# Minibinder mutations against a Burkholderia nitrate ABC transporter ATP-binding protein

Target sequence: MFLTPSARVFAEFGTQERKLMFADHLLKHVPLAARIRRVLNERPGHRAPRVRFEQELEDFLSDDAAEETLDAVIDWGRYGEVFSYNDKTEVFSLEDVES

Starting binder: SNAERERLLAEALKIYDTGFKILEDPNISKKEALKLAAKAKSAENAIAKFIEENPDESDEDLWELKPWKSFLKYIFEQALKKAN

Modelled complex:
Amino acid sequence: MFLTPSARVFAEFGTQERKLMFADHLLKHVPLAARIRRVLNERPGHRAPRVRFEQELEDFLSDDAAEETLDAVIDWGRYGEVFSYNDKTEVFSLEDVES
Amino acid sequence: SNAERERLLAEALKIYDTGFKILEDPNISKKEALKLAAKAKSAENAIAKFIEENPDESDEDLWELKPWKSFLKYIFEQALKKAN
């Protein structure tokens, strides 16, 4: 109880606190993640295909680097629960928020 | 191994929380950027070593480490770009 709060706060975080902190920083500092979330919010069905974002990245990256970048952001976004992604249909969504 | 997993996650969280402040500071020195890169790479390697040394761990036990490892790699790459 007499330890400094900052040193103990990180050591005492459980998974849910880590997810919330991850999500906050992800949306603030990773432009692709923020763009995916924004596009989903703006679309009537709250869905968008992977290829929409992959094609945008290919303007600046090789095909392999675009795929690798998007796969990483998908993993991050799912962990932070800022969006859903179906690996089989390759579609981003906000559907898990409704259940 | 559960204690080591939690230690690795806590370290990653520390780097994550402070790393963006360093990366977004227009006045940060190349030396500070390189220090962040070293910390991020060291933390990524520690997670990679843990995963490699625990091949029988369930996917559930490893699922949280993978996005953190991936993001530490991202922090490392951004810090190197800032330093150059």

Nothing here is measured; all structures and outcomes come from computational prediction.

## 1. D17→E

Would D17→E, in the binder's first helix, make a stronger or a weaker candidate?

Weaker, the prediction suggests. D17 rests against target F10 and M21, whereas the glutamate version cannot be placed reliably on the target. The charge is unchanged, so the extra length may be the difficulty. The starting design remains the current lead.

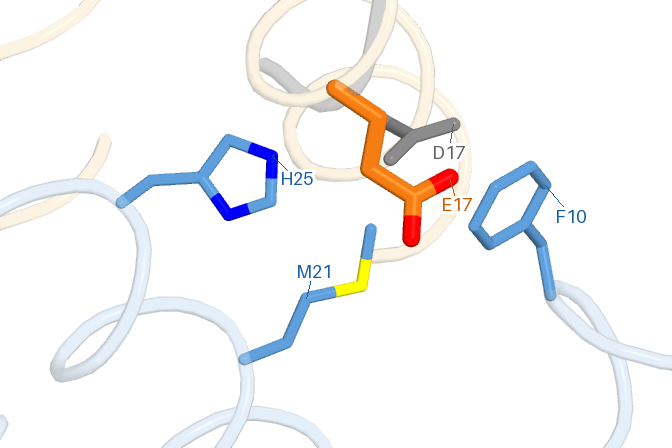
D17→E laid onto the earlier design's pose, with the old side chain gray, the new one orange, and target F10, M21 and H25 blue. Here and below, any dashes link polar atoms that lie close in one sampled model; the text goes by what most predictions agree on, which may be fewer bonds.

## 2. Y16→R

Could Y16→R, also in helix 1, boost affinity?

No, predicted binding falls sharply. Y16 lies against target F22 and H25 and hydrogen-bonds to the backbone of F22 and L26. With arginine, no convincing complex forms, perhaps because a flexible, charged chain cannot replace a flat ring among aromatic neighbours. Y16 stays.

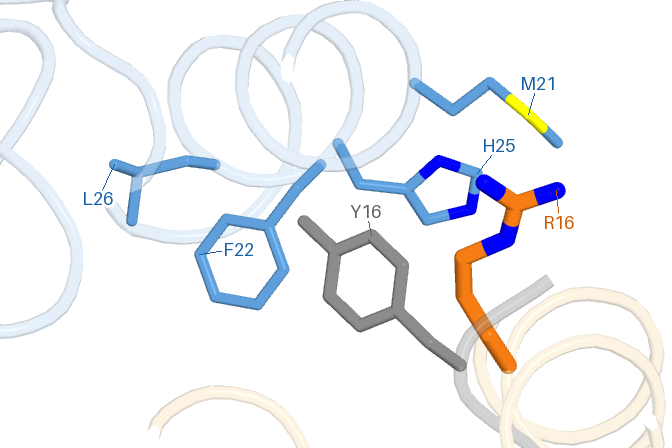
Y16→R beside target M21, F22, H25 and L26.

## 3. E64→D

Is E64→D, in binder helix 3, a good or a bad idea for binding?

A bad one: modelled binding drops steeply. E64 forms a salt bridge with target R18 and hydrogen bonds with T15 and Y79. Aspartate leaves the binder's placement uncertain; one carbon shorter, it probably cannot reach all three partners.

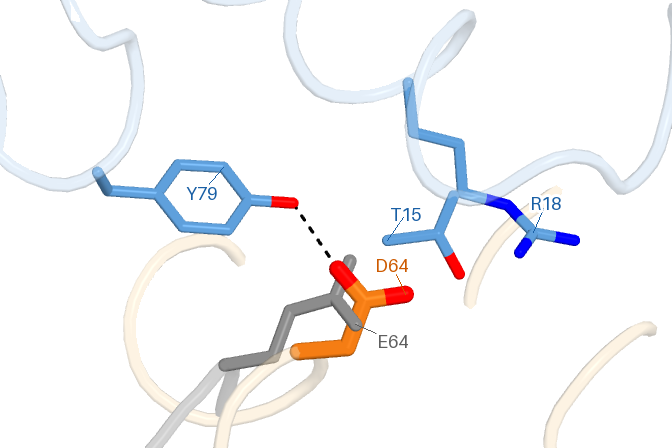
E64→D with target T15, R18 and Y79.

## 4. E64→Y

Does the E64→Y candidate bind less or more strongly than the current lead?

Far less strongly, by prediction, and without a dependable binding geometry. Tyrosine offers length and a hydrogen-bonding hydroxyl, but it is bulky and has no negative charge for target R18. Reach alone appears insufficient.

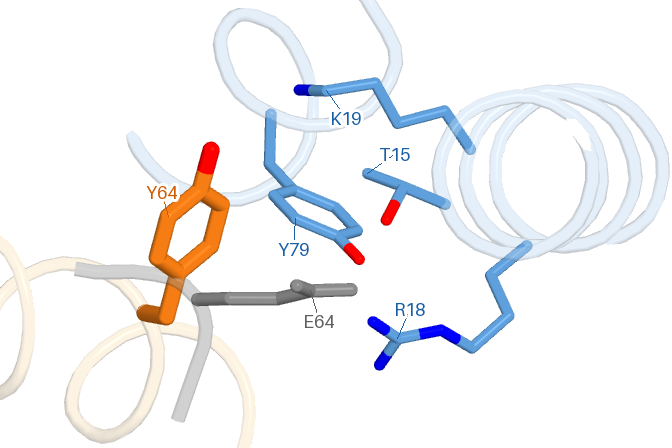
E64→Y among target T15, R18, K19 and Y79.

## 5. K14→M

Does K14→M, in helix 1, weaken the binder?

Not weaker, just equivalent in the model. Lysine touches target F10, and methionine touches both F10 and S6. Binder R7 and L13 also gain contacts with target L3 and R18, respectively. These additions bring no evident benefit, so K14 is retained.

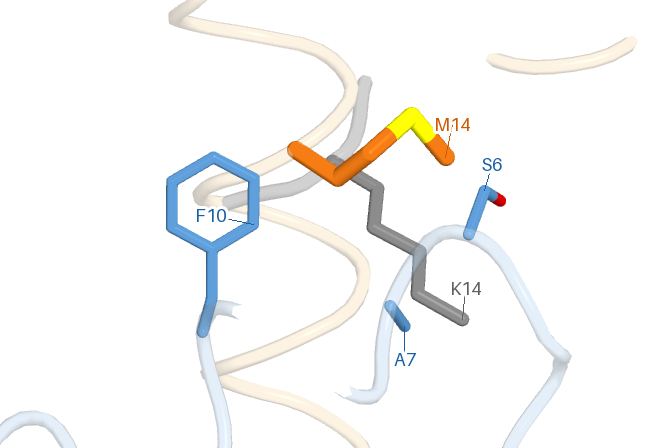
K14→M near target S6, A7 and F10.

## 6. E6→A

Does E6→A, early in helix 1, give tighter binding than the current lead?

No; computed binding is much weaker. Alanine cannot make E6's salt bridge to target R18, and the candidate finds no well-defined position. Binder R5 also sits near R18, so E6 may help offset the repulsion between these positive charges.

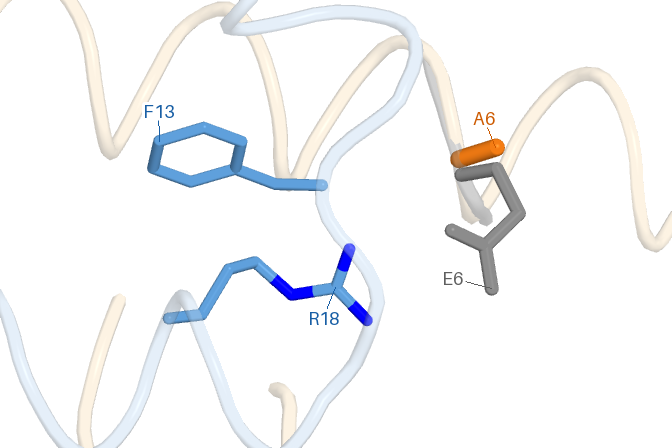
E6→A overlaid on the earlier design's pose, with target F13 and R18.

## 7. F71→R

Would F71→R, in helix 3, make a stronger or a weaker binder?

Much weaker, it seems from the prediction. F71 nestles against target F22, V30 and W76, while the arginine candidate has no trustworthy fit. Burying a charge in this hydrophobic patch is probably costly.

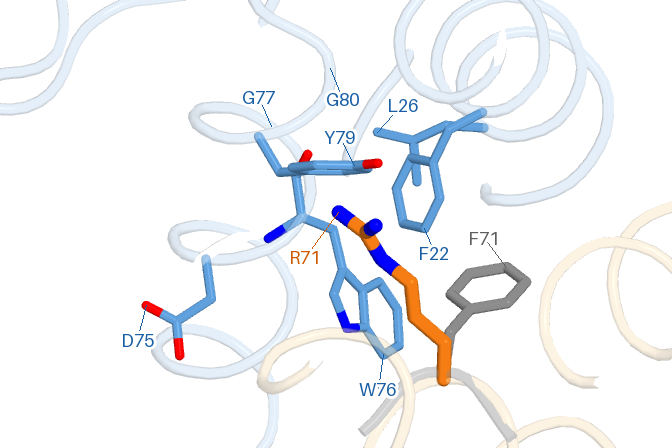
F71→R superimposed on the earlier design's pose, with target residues including F22, L26, W76 and Y79.

## 8. E64→H

Could E64→H strengthen the binder's hold on the target?

No, it is expected to reduce binding greatly, and the bound arrangement is unresolved. Histidine can form hydrogen bonds but is mostly uncharged, so it likely cannot reproduce glutamate's pairing with target R18 alongside T15 and Y79.

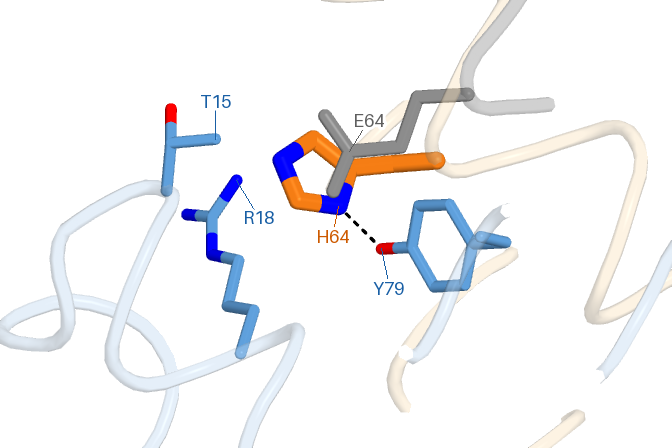
E64→H facing target T15, R18 and Y79.

## 9. Y74→V

What about Y74→V in binder helix 3: good or bad for binding?

Bad; predicted affinity falls a long way. Y74 covers target V30 and W76, and with valine the model settles on no clear complex. Valine is hydrophobic but presumably too short to span that surface, and its branching is less suited to a helix.

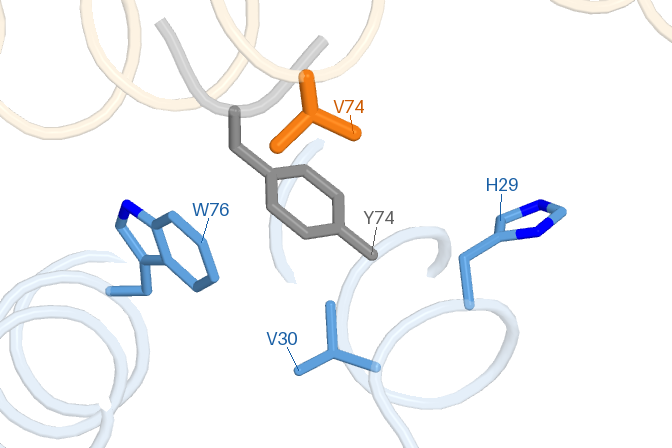
Y74→V alongside target H29, V30 and W76.

## 10. P67→I

With P67→I in helix 3, does the binder hold the target less or more firmly?

Far more firmly, the model predicts. Proline touches only target Y79; isoleucine keeps that contact and adds F22 and D75. The larger hydrophobic side chain probably fills the space better, and restoring a backbone NH may steady the helix. This candidate becomes the current lead.

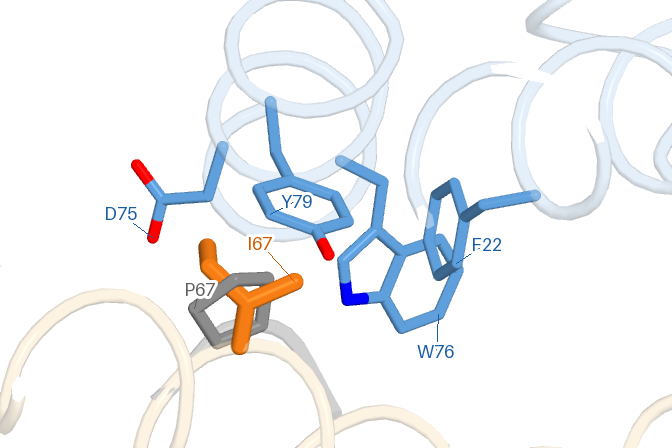
P67→I amid target F22, D75, W76 and Y79.

## 11. I28→A

Is the binder any weaker with the loop mutation I28→A?

No, its computed binding is equivalent. Neither residue makes lasting contact with the target, which fits the lack of effect. The mutation is not carried forward.

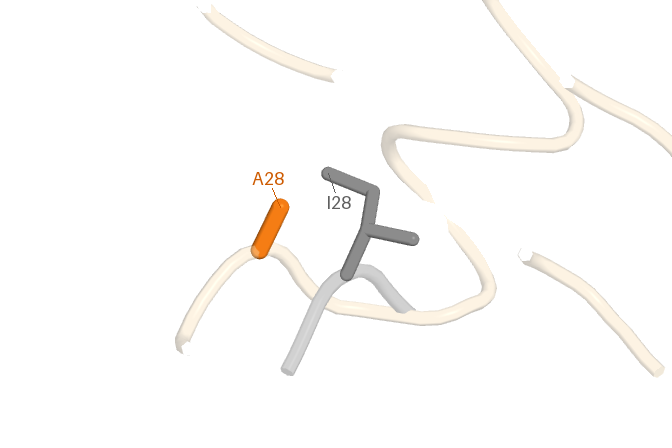
I28→A, with no target residue close enough to draw.

## 12. E57→L

Does the candidate with E57→L, in a binder loop, bind more tightly than the current lead?

Yes, it is predicted to, and it takes over as lead. Neither residue engages the target steadily, although binder I67 now also touches target W76. The effect may be indirect; the contacts do not establish its cause.

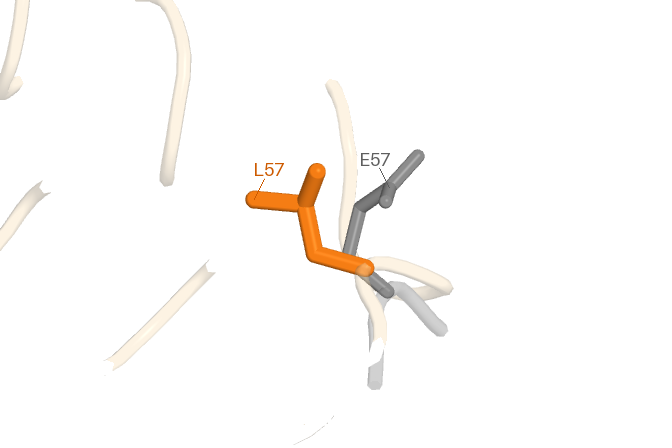
E57→L, with no target residue nearby to show.

## 13. E64→V

Would E64→V make the current lead stronger or weaker?

Far weaker, according to the model. Valine still touches target Y79 but loses the R18 salt bridge and the hydrogen bonds to T15 and Y79; some contacts from binder helix 1 shift too. Together with aspartate, tyrosine and histidine, this suggests the position needs both glutamate's charge and its reach.

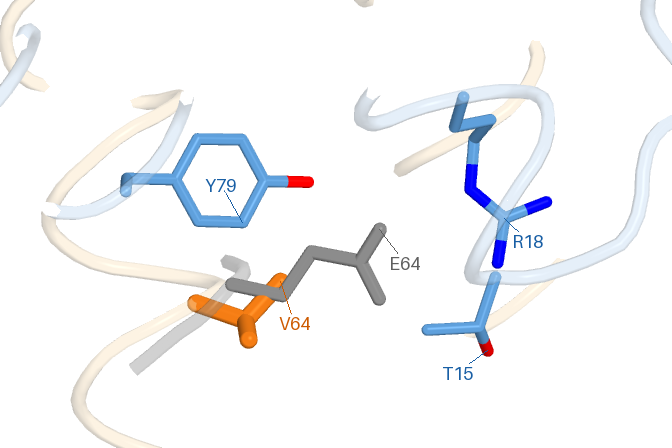
E64→V next to target T15, R18 and Y79.

## 14. W68→H

Could W68→H, in binder helix 3, boost affinity?

Yes, a large boost is predicted, making this the current lead. Like tryptophan, histidine sits against target F22 and Y79 and hydrogen-bonds to Y79. Elsewhere, binder L13 trades target F10 for R18, and binder A10 leaves target F10 and A11. The smaller ring may let the binder settle better, though its own unchanged contacts do not explain the gain.

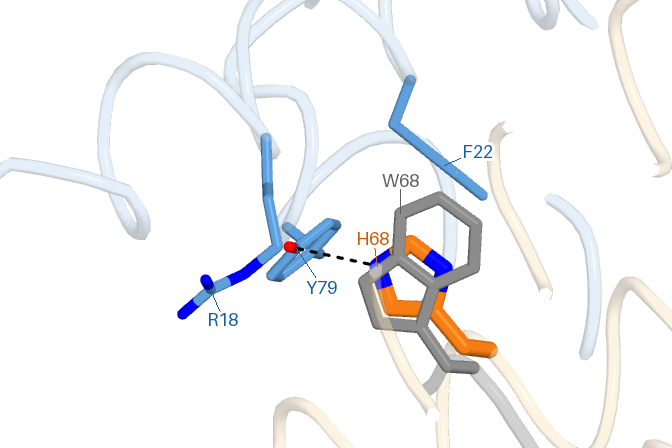
W68→H with target R18, F22 and Y79.

## 15. S70→L

Is S70→L, in binder helix 3, a good or a bad idea?

Neither, really: modelled binding holds steady. Serine hydrogen-bonds to target W76, whereas leucine leans against target A72 and W76. Hydrophobic contact seems to compensate for the lost bond. The lead keeps S70.

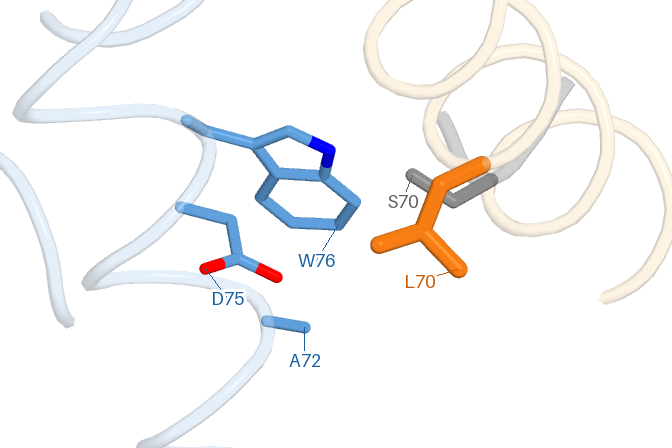
S70→L near target A72, D75 and W76.

## 16. L13→A

With L13→A in helix 1, does the binder attach less or more strongly?

About equally, by prediction. Leucine touches target R18 and M21, while alanine makes no consistent contact, so that packing appears dispensable. The lead is unchanged.

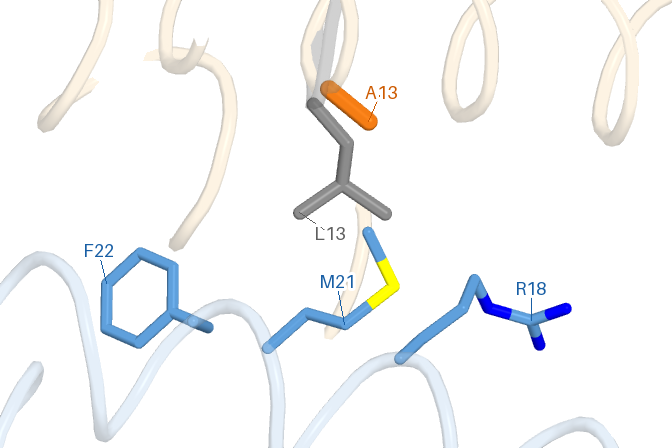
L13→A beside target R18, M21 and F22.

## 17. L9→D

Does L9→D, in helix 1, make a weaker binder?

Yes, weaker in the model, so L9 stays. Aspartate keeps leucine's contact with target R18 and adds a salt bridge. However, binder H68 loses its hold on target F22 and Y79, hydrogen bond included. That loss may outweigh both the bridge and the new packing of binder S70 and F71 against target W76 and L26, respectively.

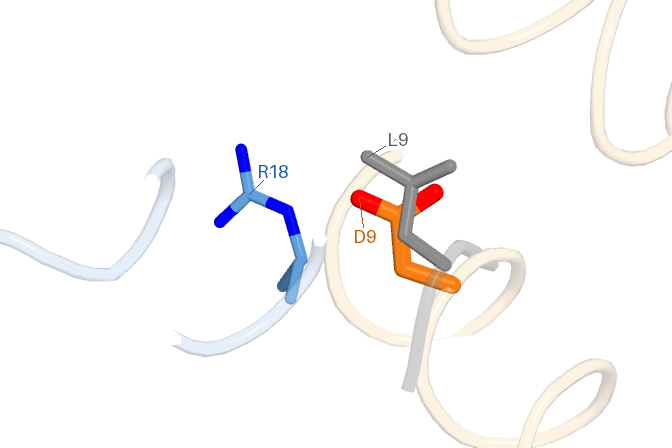
L9→D opposite target R18.

## 18. W63→S

Does W63→S, in binder helix 3, give tighter binding than the current lead?

No, predicted binding is essentially unchanged. Tryptophan rests on target R78 and Y79, while serine has no persistent partner. Despite its size, the ring seems to contribute little. The mutation is not adopted.

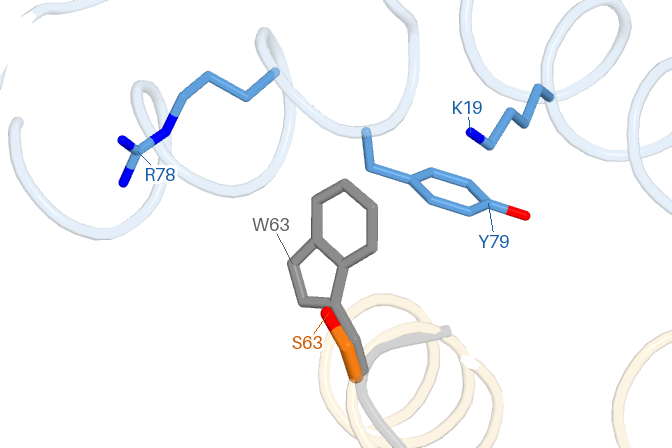
W63→S by target K19, R78 and Y79.

## What this target wants from a binder

The best design overall carries E57→L/P67→I/W68→H and is predicted to bind far better than the starting one.

Final binder: SNAERERLLAEALKIYDTGFKILEDPNISKKEALKLAAKAKSAENAIAKFIEENPDLSDEDLWELKIHKSFLKYIFEQALKKAN

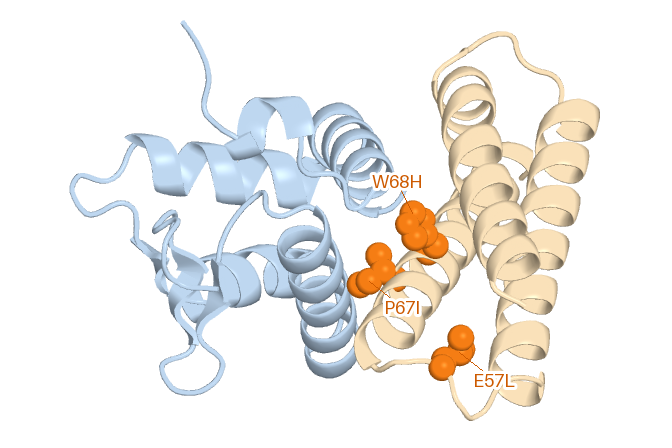
The final complex, with the target pale blue, the binder pale orange and the side chains that differ from the start as orange spheres.

The predictions favor a binder whose third helix fits closely against target F22, V30, W76 and Y79. That means isoleucine rather than proline at 67, histidine rather than tryptophan at 68, and aromatic rings at 71 and 74. Binder position 64 favors glutamate, which reaches both R18 and Y79 on the target.

In binder helix 1, they favor aromatic Y16 and short, acidic D17, both meeting target H25 in the final model. Binder E6 matters in the starting design, although its salt bridge is absent from the final contacts. Binder F20 and E24 meet target H29 but remain untested. In the loop, leucine at 57 helps for unclear reasons.

Binder positions 13, 14, 28, 63 and 70 tolerate the mutations tried. The predictions argue against arginine at 16 or 71, shrinking Y74, replacing E64, and adding a salt bridge at 9 at the apparent expense of H68's contacts.